# Side-chain substitutions in a minibinder against a VOC family protein

The target is a VOC family protein from Eubacteriales, and the sequence used may be one domain of it. Its binding site spans helices, neighbouring loops and a few strand residues, mixing charged side chains with small nonpolar patches.

Target sequence: MIMIQEGFLMVTGIEHVGIYAKDSKGLADWYVDMFGCTIVYENAEKGTYFVAFPDKSMIEICKAEKASCRKPELTQAGLRHLALTVDDFEGMVDKLKSANTEIVTDAAVSAKGIKTMFFRDAAGNIVHLISRPEPLI

Starting minibinder, 94 residues: GPFDRERAEEYLAEFRRRFPGLFEDPERAAEFEEAKREFLRNLAEVRERAREQGRELHPSAVNTIAYRFVGSVDLSDEEAAALRGYLKAIAYNV

Predicted complex (target, then binder):
């Protein structure tokens, strides 16, 4: 018996997040090195790379035509930050600091026990680590 | 051991000899020199931090400061690939 699926159209998820960088290969390699991503697609001619995390989520890193004139500010309007889950929050904070990463907002724990640290990737984009004591879903 | 800035400059002088066209434009040359200063300063910092902590130079720190340099200058694909190579050579051999 096939169920009727009339009237139920839905987006089922975020397939990837896109990031543009002047040195897209360098940024892709940085994500592999820093976070253990795997490059799952590359087109070196166009400068397009997909890096994947263990849960199969992806970042598409595209070559920018122009270097950014100014790094985005934390509270600036727009698509702002990529939030990354991590298996060892304190360990990854130590790695990022040891790598001379630009810290935007230092590691903190909220009243609800949520751990965050905001930093910039090698292209200056704002990213943060997050660890929740209880998943939202 | 201590950071040898003169040897680091020799690697970058070789890059300059391979890609003289980049340096014919005063604006691009100035951008490169600014990015170079920042890279060398950051490399000295990460090497000193590693030394103070009794640790080897962290490969991710090298990659971070190198990619920051390459991404901040308007380079052709060939120039960017070459510069990434020279910056890594500096970090591991100087």
């Amino acid at each position: 018996m096939i169920m009727i699926q009339e009237g139920f159209l839905m987006v089922t998820g975020i397939e990837h997040v896109g990031i543009y960088a002047k040195d897209s290969k360098g940024l892709a390699d940085w994500y592999v090195d820093m976070f253990g991503c795997t490059i799952v697609y590359e087109n070196a001619e166009k400068g397009t790379y997909f890096v994947a995390f263990p849960d199969k989520s992806m970042i598409e890193i595209c070559k920018a035509e122009k270097a950014s004139c100014r790094k985005p500010e934390l509270t600036q309007a727009g698509l702002r930050h990529l939030a990354l889950t991590v298996d060892d929050f304190e360990g990854m904070v130590d790695k990022l600091k040891s790598a001379n990463t630009e810290i935007v907002t230092d590691a903190a724990v909220s009243a609800k026990g949520i751990k965050t640290m905001f930093f910039r990737d090698a292209a200056g984009n704002i990213v943060h680590l997050i660890s929740r004591p209880e998943p939202l879903i | 051991g201590p950071f040898d800035r003169e040897r680091a400059e020799e690697y970058l002088a070789e890059f300059r000899r391979r890609f003289p066209g980049l340096f014919e434009d005063p604006e691009r040359a100035a951008e490169f020199e600014e990015a170079k200063r920042e890279f060398l300063r950051n490399l000295a910092e990460v090497r000193e931090r590693a030394r103070e902590q009794g640790r080897e130079l962290h490969p991710s720190a090298v990659n971070t400061i190198a990619y920051r340099f390459v991404g901040s200058v308007d380079l052709s694909d060939e120039e960017a690939a070459a510069l990434r190579g020279y910056l890594k050579a500096i970090a591991y051999n100087v």

Every structure and binding effect described here was predicted by computation rather than measured. In each round a script made substitutions in the parent, meaning the best design so far, and a variant replaced the parent only if it scored above it. Substitutions are always in the binder, and target residues are marked as such.

## Round 1

P59R, T64M and Y67M, all in helix 4, gave a large predicted loss. In the parent, T64 hydrogen-bonded to target W30, Y67 lay against target G26, D29 and W30, and P59 grazed target D33. The variant could not be placed reliably. Methionine offers neither a hydroxyl nor a ring, which may explain why.

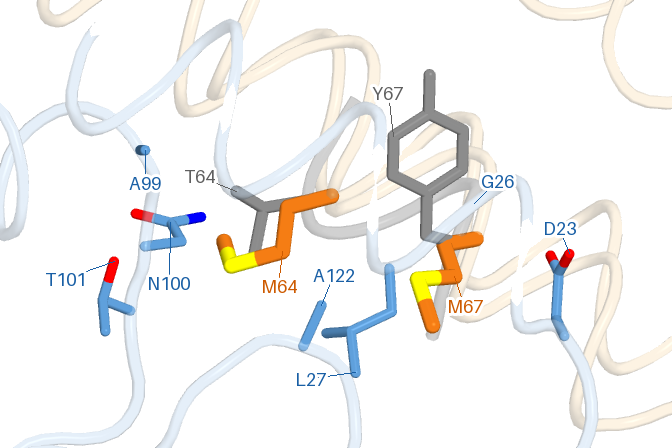
Y67M and T64M near target G26, L27 and N100, with old side chains in gray, new ones in orange and target residues in blue. The close-ups each come from a single predicted structure, whose polar contacts are dashed; the description keeps to bonds found in a majority of the models.

## Round 2

With H58M and D77N, the design scored above the parent, and both were carried forward. In helix 5, D77 had formed a salt bridge with target K63, whereas N77 hydrogen-bonded to that lysine and rested against it. Position 58 gave up a faint touch on target K95. Elsewhere, binder R49 gained hydrogen bonds to the target backbone at K97 and S98. The neutral amide is the likelier contributor, though it was not tested alone.

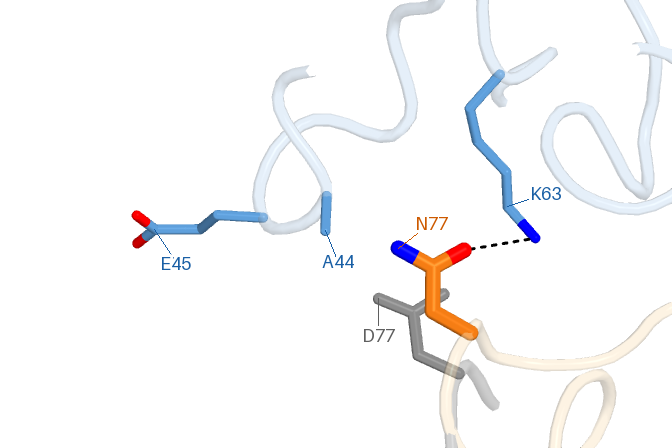
D77N beside target A44, E45 and K63.

## Round 3

R49K, A61Q, R68Q and K88R came out far behind in the prediction. From helix 3, R49 had hydrogen-bonded to target K97, S98 and N100, but lysine held no lasting contact. Q68 lost the bond to the backbone of target N100. Q61 added a bond to the backbone of target S98, and position 88 stayed off the interface. Arginine's reach and multiple donor groups probably suit this stretch of the target.

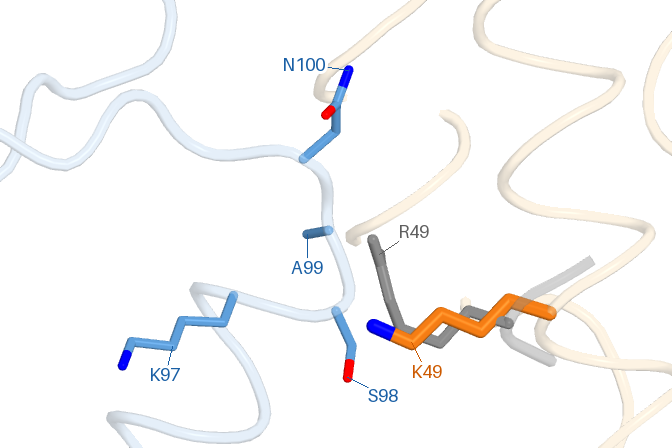
R49K with target K97, S98, A99 and N100.

## Round 4

The modelled interaction got much weaker with E45H, R49P, Y67A and D74I. The Y67 ring had fitted among target D23, G26, L27, A122 and A123, a patch that alanine hardly reached. Binder H45 and P49 lost the hydrogen bonds to target N100, and proline may also have strained helix 3. New packing by I74, including against target K22, apparently did not compensate.

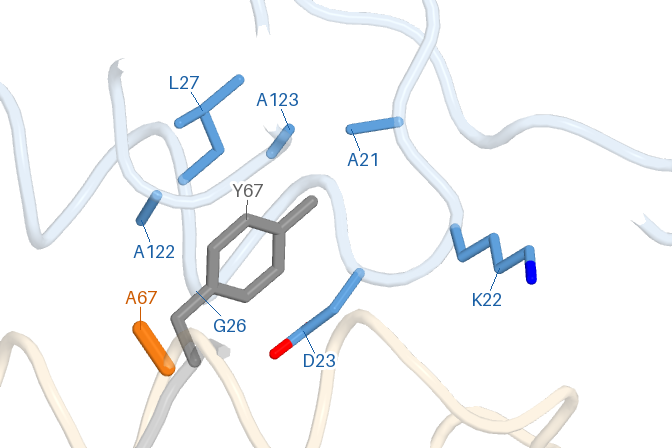
Y67A among target D23, G26, L27, A122 and A123.

## Round 5

The variant carrying E45M, R49Y, Y67Q and A80E scored far below the parent. No dependable binding arrangement emerged, so only the old contacts offer clues. The substitutions again removed the ring at 67 and the helix 3 side chains that bonded to target N100. A80E also put an acid where alanine had brushed target D23, possibly adding repulsion.

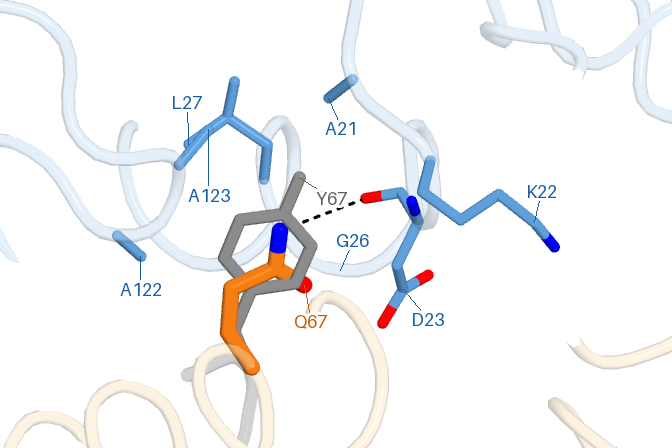
Y67Q with target D23, G26, L27 and A122.

## Round 6

N63E, Y67F, D74G and L75F brought a large predicted loss, and the binder's placement became uncertain. N63 had hydrogen-bonded to target D33, which glutamate would be expected to repel. F67 kept the ring without its hydroxyl. The other substitutions altered the loop in which the L75 backbone had bonded to target K63. Any of these could have contributed.

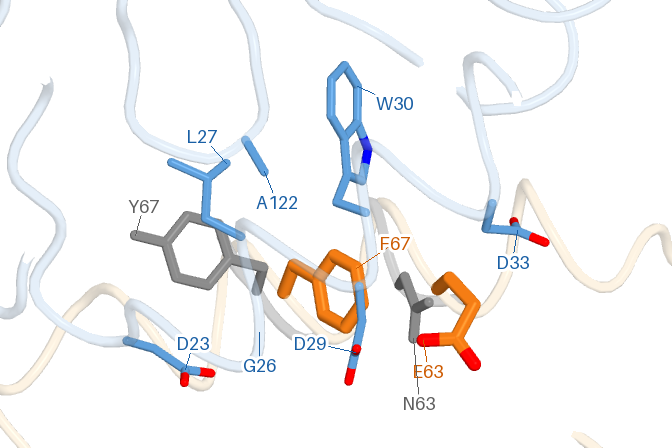
Y67F and N63E near target G26, L27, W30 and D33.

## Round 7

Together, N42Q, R68Y, G71S and S76Q came out behind in the prediction. Positions 42 and 68 both lost hydrogen bonds to target N100, although Y68 found packing against target A122. S71 only skimmed target K22, where glycine had bonded through its backbone, and Q76 lost a light contact with target K63. The missing hydrogen bonds may have outweighed new salt bridges elsewhere.

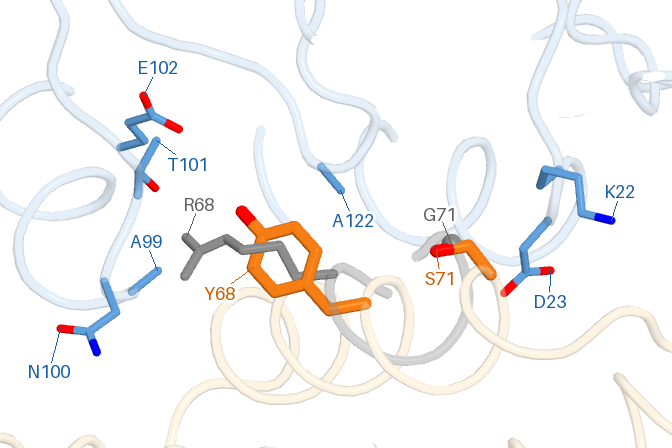
R68Y and G71S with target K22, D23, N100 and A122.

## Round 8

A large predicted loss followed T64W, V70N and R84N, with no trustworthy model of the complex. Tryptophan is probably too bulky for the space where T64 bonded to target W30. V70 had rested on target D23, while R84 had formed a salt bridge with that residue and leaned on target K25. Asparagine is more polar than valine and lacks arginine's charge and length.

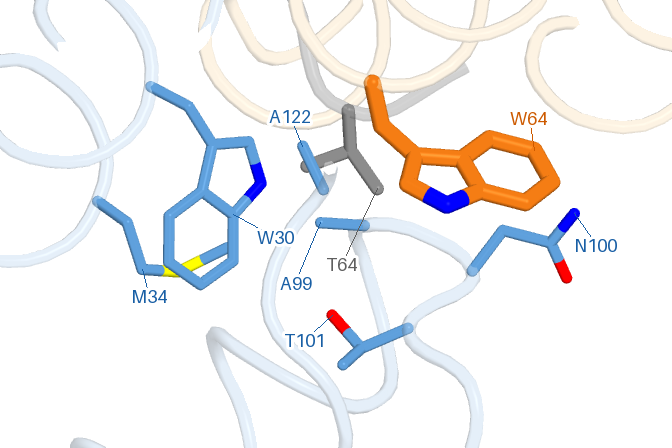
T64W among target W30, M34, A99 and N100.

## Round 9

N63I, G71A, G85A and Y92F gave a predicted gain, and all four entered the parent. I63 traded a hydrogen bond to target D33 for packing against target W30 and D33. A71 packed against target K22 in place of glycine's backbone bond. Positions 85 and 92 had no persistent contact before or after. Replacing glycine with alanine may have steadied helices 4 and 5, but no single substitution can be credited.

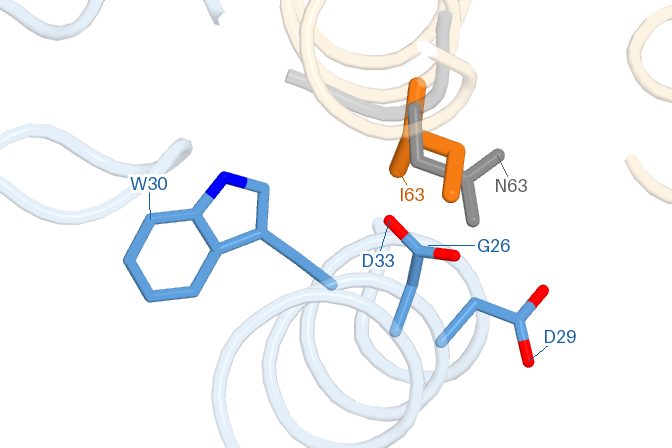
N63I beside target D29, W30 and D33.

## Round 10

I63N, A71G and N77E scored far below the new parent. N63 recovered its hydrogen bond to target D33, while G71 lost contact with target K22. N77 had hydrogen-bonded to target K63 and to the target backbone at A44 and E45. E77 formed a salt bridge with the lysine but lost the backbone bonds, plausibly because a carboxylate cannot donate hydrogen bonds as an amide does.

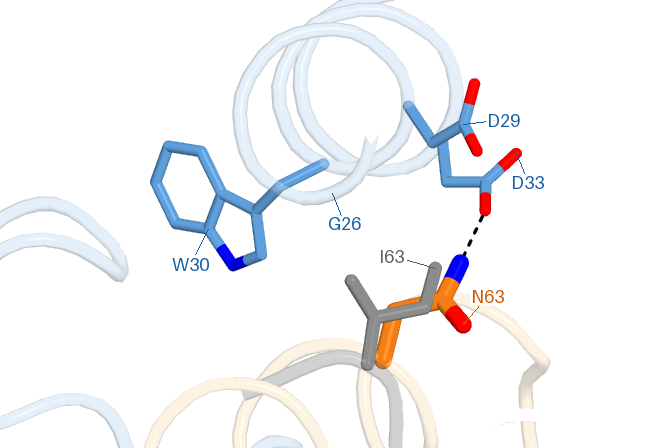
I63N with target D29, W30 and D33.

## Round 11

With S60T, Y67F, A71I and L75K, the modelled interaction became much weaker, and no reliable pose was found. S60 had hydrogen-bonded to target D33. Y67 had bonded to the backbone of target K22, presumably through the hydroxyl that phenylalanine lacks. Isoleucine may have been too large at 71, and K75 put a positive charge near target K63.

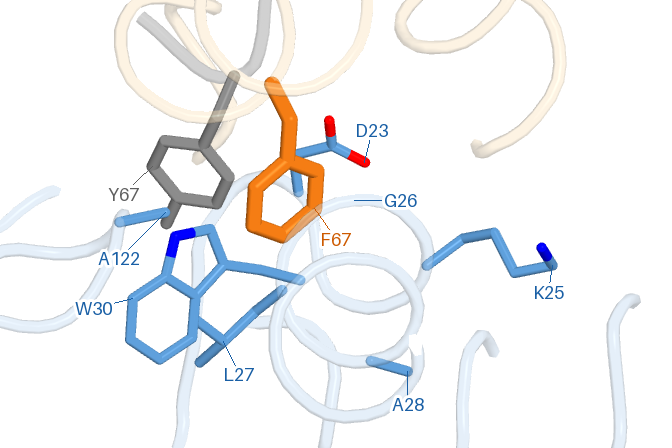
Y67F, with the variant laid onto the earlier design's pose, near target D23, G26, L27 and W30.

## Round 12

The pair S60D and A71G came out far behind in the prediction. D60 lost serine's hydrogen bonding to target D33 and lay against target A99 instead, while G71 only grazed target K22 and D23. The binder shifted, and its M58 left target K95 and S98. Repulsion between the aspartates is a reasonable inference, although losing the methyl group at 71 may also have mattered.

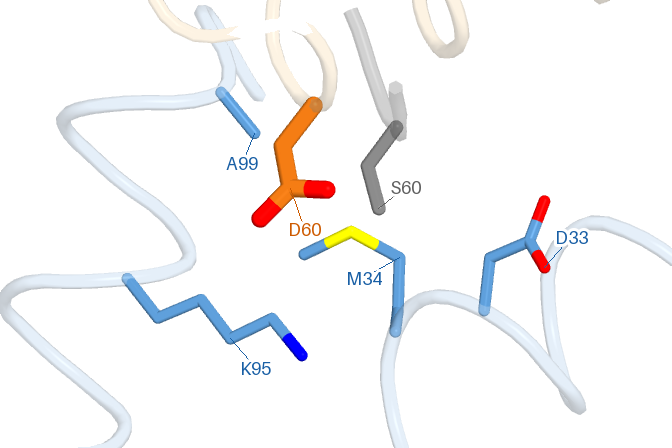
S60D with target D33, M34, K95 and A99.

## Round 13

S60D, I63N and N77D produced a large predicted loss. The variant had no convincing position on the target. Judging from the parent, D60 brought like charges together at target D33, and D77 removed the amide that reached the target backbone at A44 and E45. The share due to I63N could not be separated.

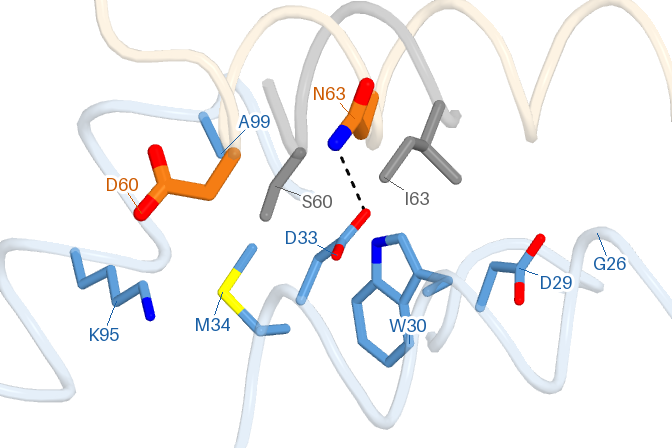
S60D and I63N near target W30, D33 and M34.

## Round 14

The design with R49H, V70K and A71D scored far below the parent. H49 hydrogen-bonded to target S98 but no longer to target N100. K70 gained a salt bridge with target D23, whereas D71 scarcely met target K22 despite their opposite charges. Binder I63, Y67 and N77 also each lost some contact, suggesting that charge matching did not make up for a poorer fit.

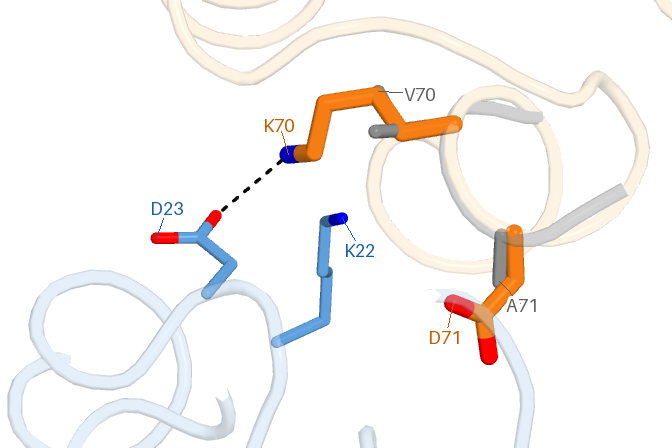
V70K and A71D beside target K22 and D23, with the old binder laid onto the new pose.

## Round 15

M58Q, L75N and R84L greatly weakened the modelled interaction and left the pose unresolved. Leucine could not preserve the salt bridge from R84 to target D23. M58 had nestled against target K95, S98 and A99, where the more polar glutamine may pack less well. L75 had touched target K63 only lightly, so its contacts explain little.

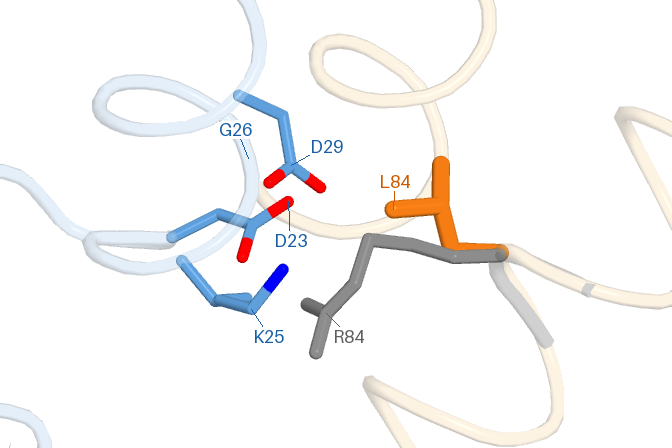
R84L, with the variant laid onto the earlier design's pose, near target D23, K25, G26 and D29.

## Round 16

For P59A, S60D and F92R, the prediction was much weaker binding, with no well-defined complex. P59 had made only glancing contact with target D33, and F92 had no steady partner. S60D is the main suspect, since every variant carrying it fell far behind, though it always came with other substitutions.

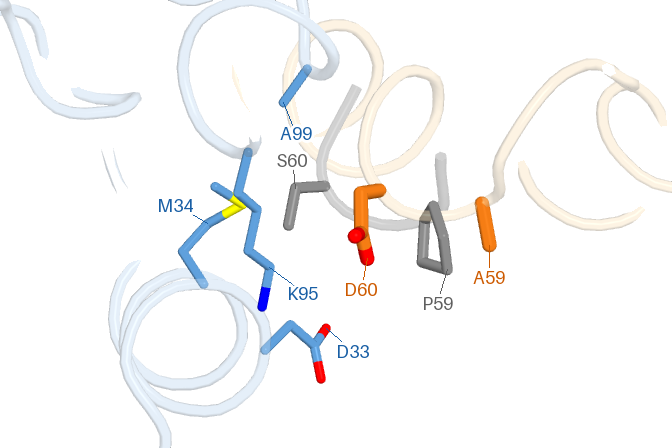
S60D and P59A with target D33, M34, K95 and A99.

## Round 17

The variant with P59K, I63N and V94A was predicted to bind more tightly and became the parent. N63 exchanged packing for its earlier hydrogen bond to target D33, and binder T64 gained contacts with target A99 and N100. K59 only brushed target D33, as proline had, and A94 stayed off the interface. Lysine's charge may help near that acid, but the contacts do not settle the cause. The result suggests that I63N was not the main problem in rounds 10 and 13.

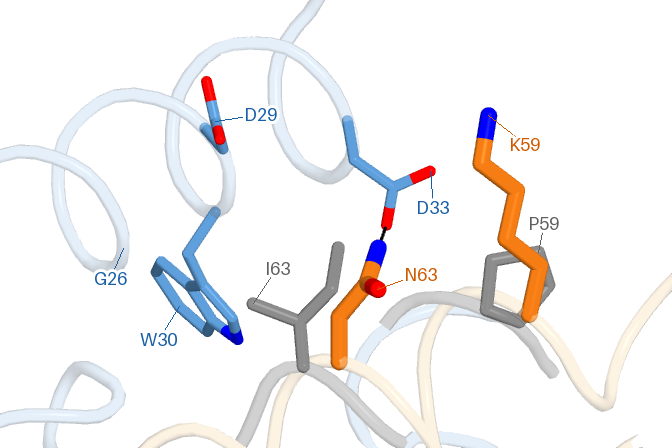
I63N and P59K near target D29, W30 and D33.

## Round 18

K59P, T64Q, A71S and N77D led to a large predicted loss. Q64 kept a hydrogen bond to target W30 and reached target T101, while P59 and S71 packed against target D33 and K22 respectively. D77 formed a salt bridge with target K63 but lost the target backbone at A44 and E45. Binder S60 also lost a bond to target D33. Those losses may have outweighed the added contacts.

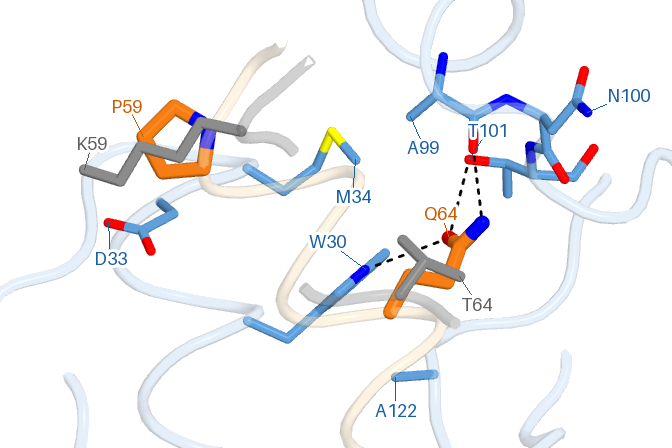
T64Q and K59P with target W30, D33, N100 and T101.

## Round 19

T64N, L75Q and N77E came out far behind in the prediction. N64 bonded to the target backbone at A99 and N100 but lost the hydrogen bond to target W30. Q75 lost its backbone bond to target K63. E77 paired with that lysine while giving up target A44 and E45, consistent with a preference for the amide at 77.

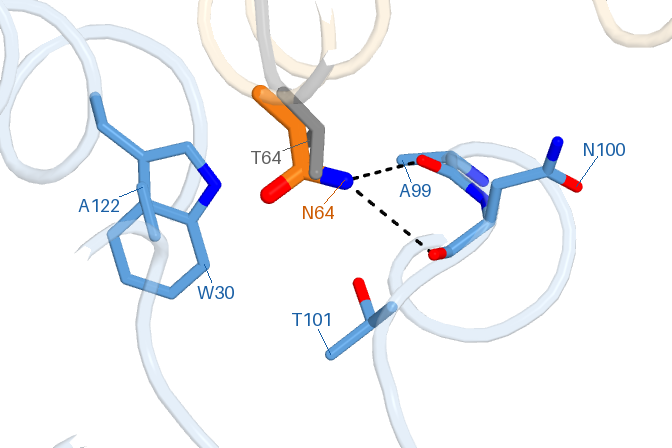
T64N among target W30, A99, N100 and T101.

## The final design

The best design came from round 17 and scored far above the start, with a confidently predicted interface. It carried H58M, P59K, G71A, D77N, G85A, Y92F and V94A, with position 63 back at its original asparagine.

Final sequence: GPFDRERAEEYLAEFRRRFPGLFEDPERAAEFEEAKREFLRNLAEVRERAREQGRELMKSAVNTIAYRFVASVDLSNEEAAALRAYLKAIAFNA

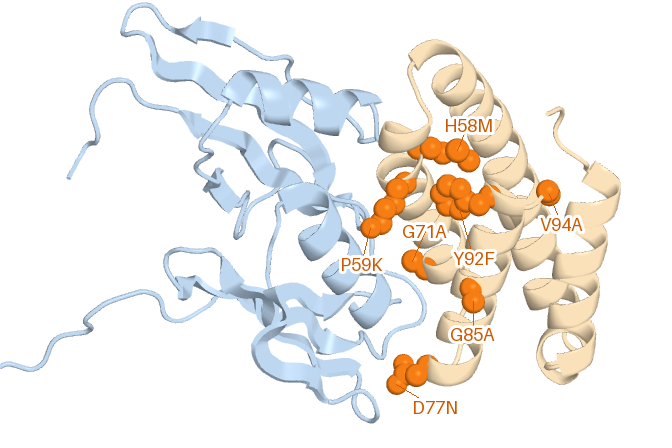
The whole final complex, with the target in pale blue, the binder in pale orange and side chains that differ from the start as orange spheres.

## What this target wants from a binder

Because substitutions always came in groups, preferences at single positions are inferences. The predictions favor an interface centred on helix 4, with tyrosine at 67 covering target D23, G26, L27, A122 and A123, and a compact threonine at 64 bonding to target W30 and A99. Facing target D33, they favor neutral residues: serine at 60 and either asparagine or isoleucine at 63. Small nonpolar V70 and A71 suit the surface by target D23 and K22.

Around that centre, the predictions favor arginine at 49 and 68 for hydrogen bonds around target S98 and N100, and at 84 for a salt bridge with target D23. Asparagine at 77 can engage both target K63 and the nearby target backbone.

They argue against acids at 60 or 77, replacing Y67 or the interface arginines, and enlarging T64. A new salt bridge or an added contact was no guarantee of a predicted gain when existing hydrogen bonds were lost along with it.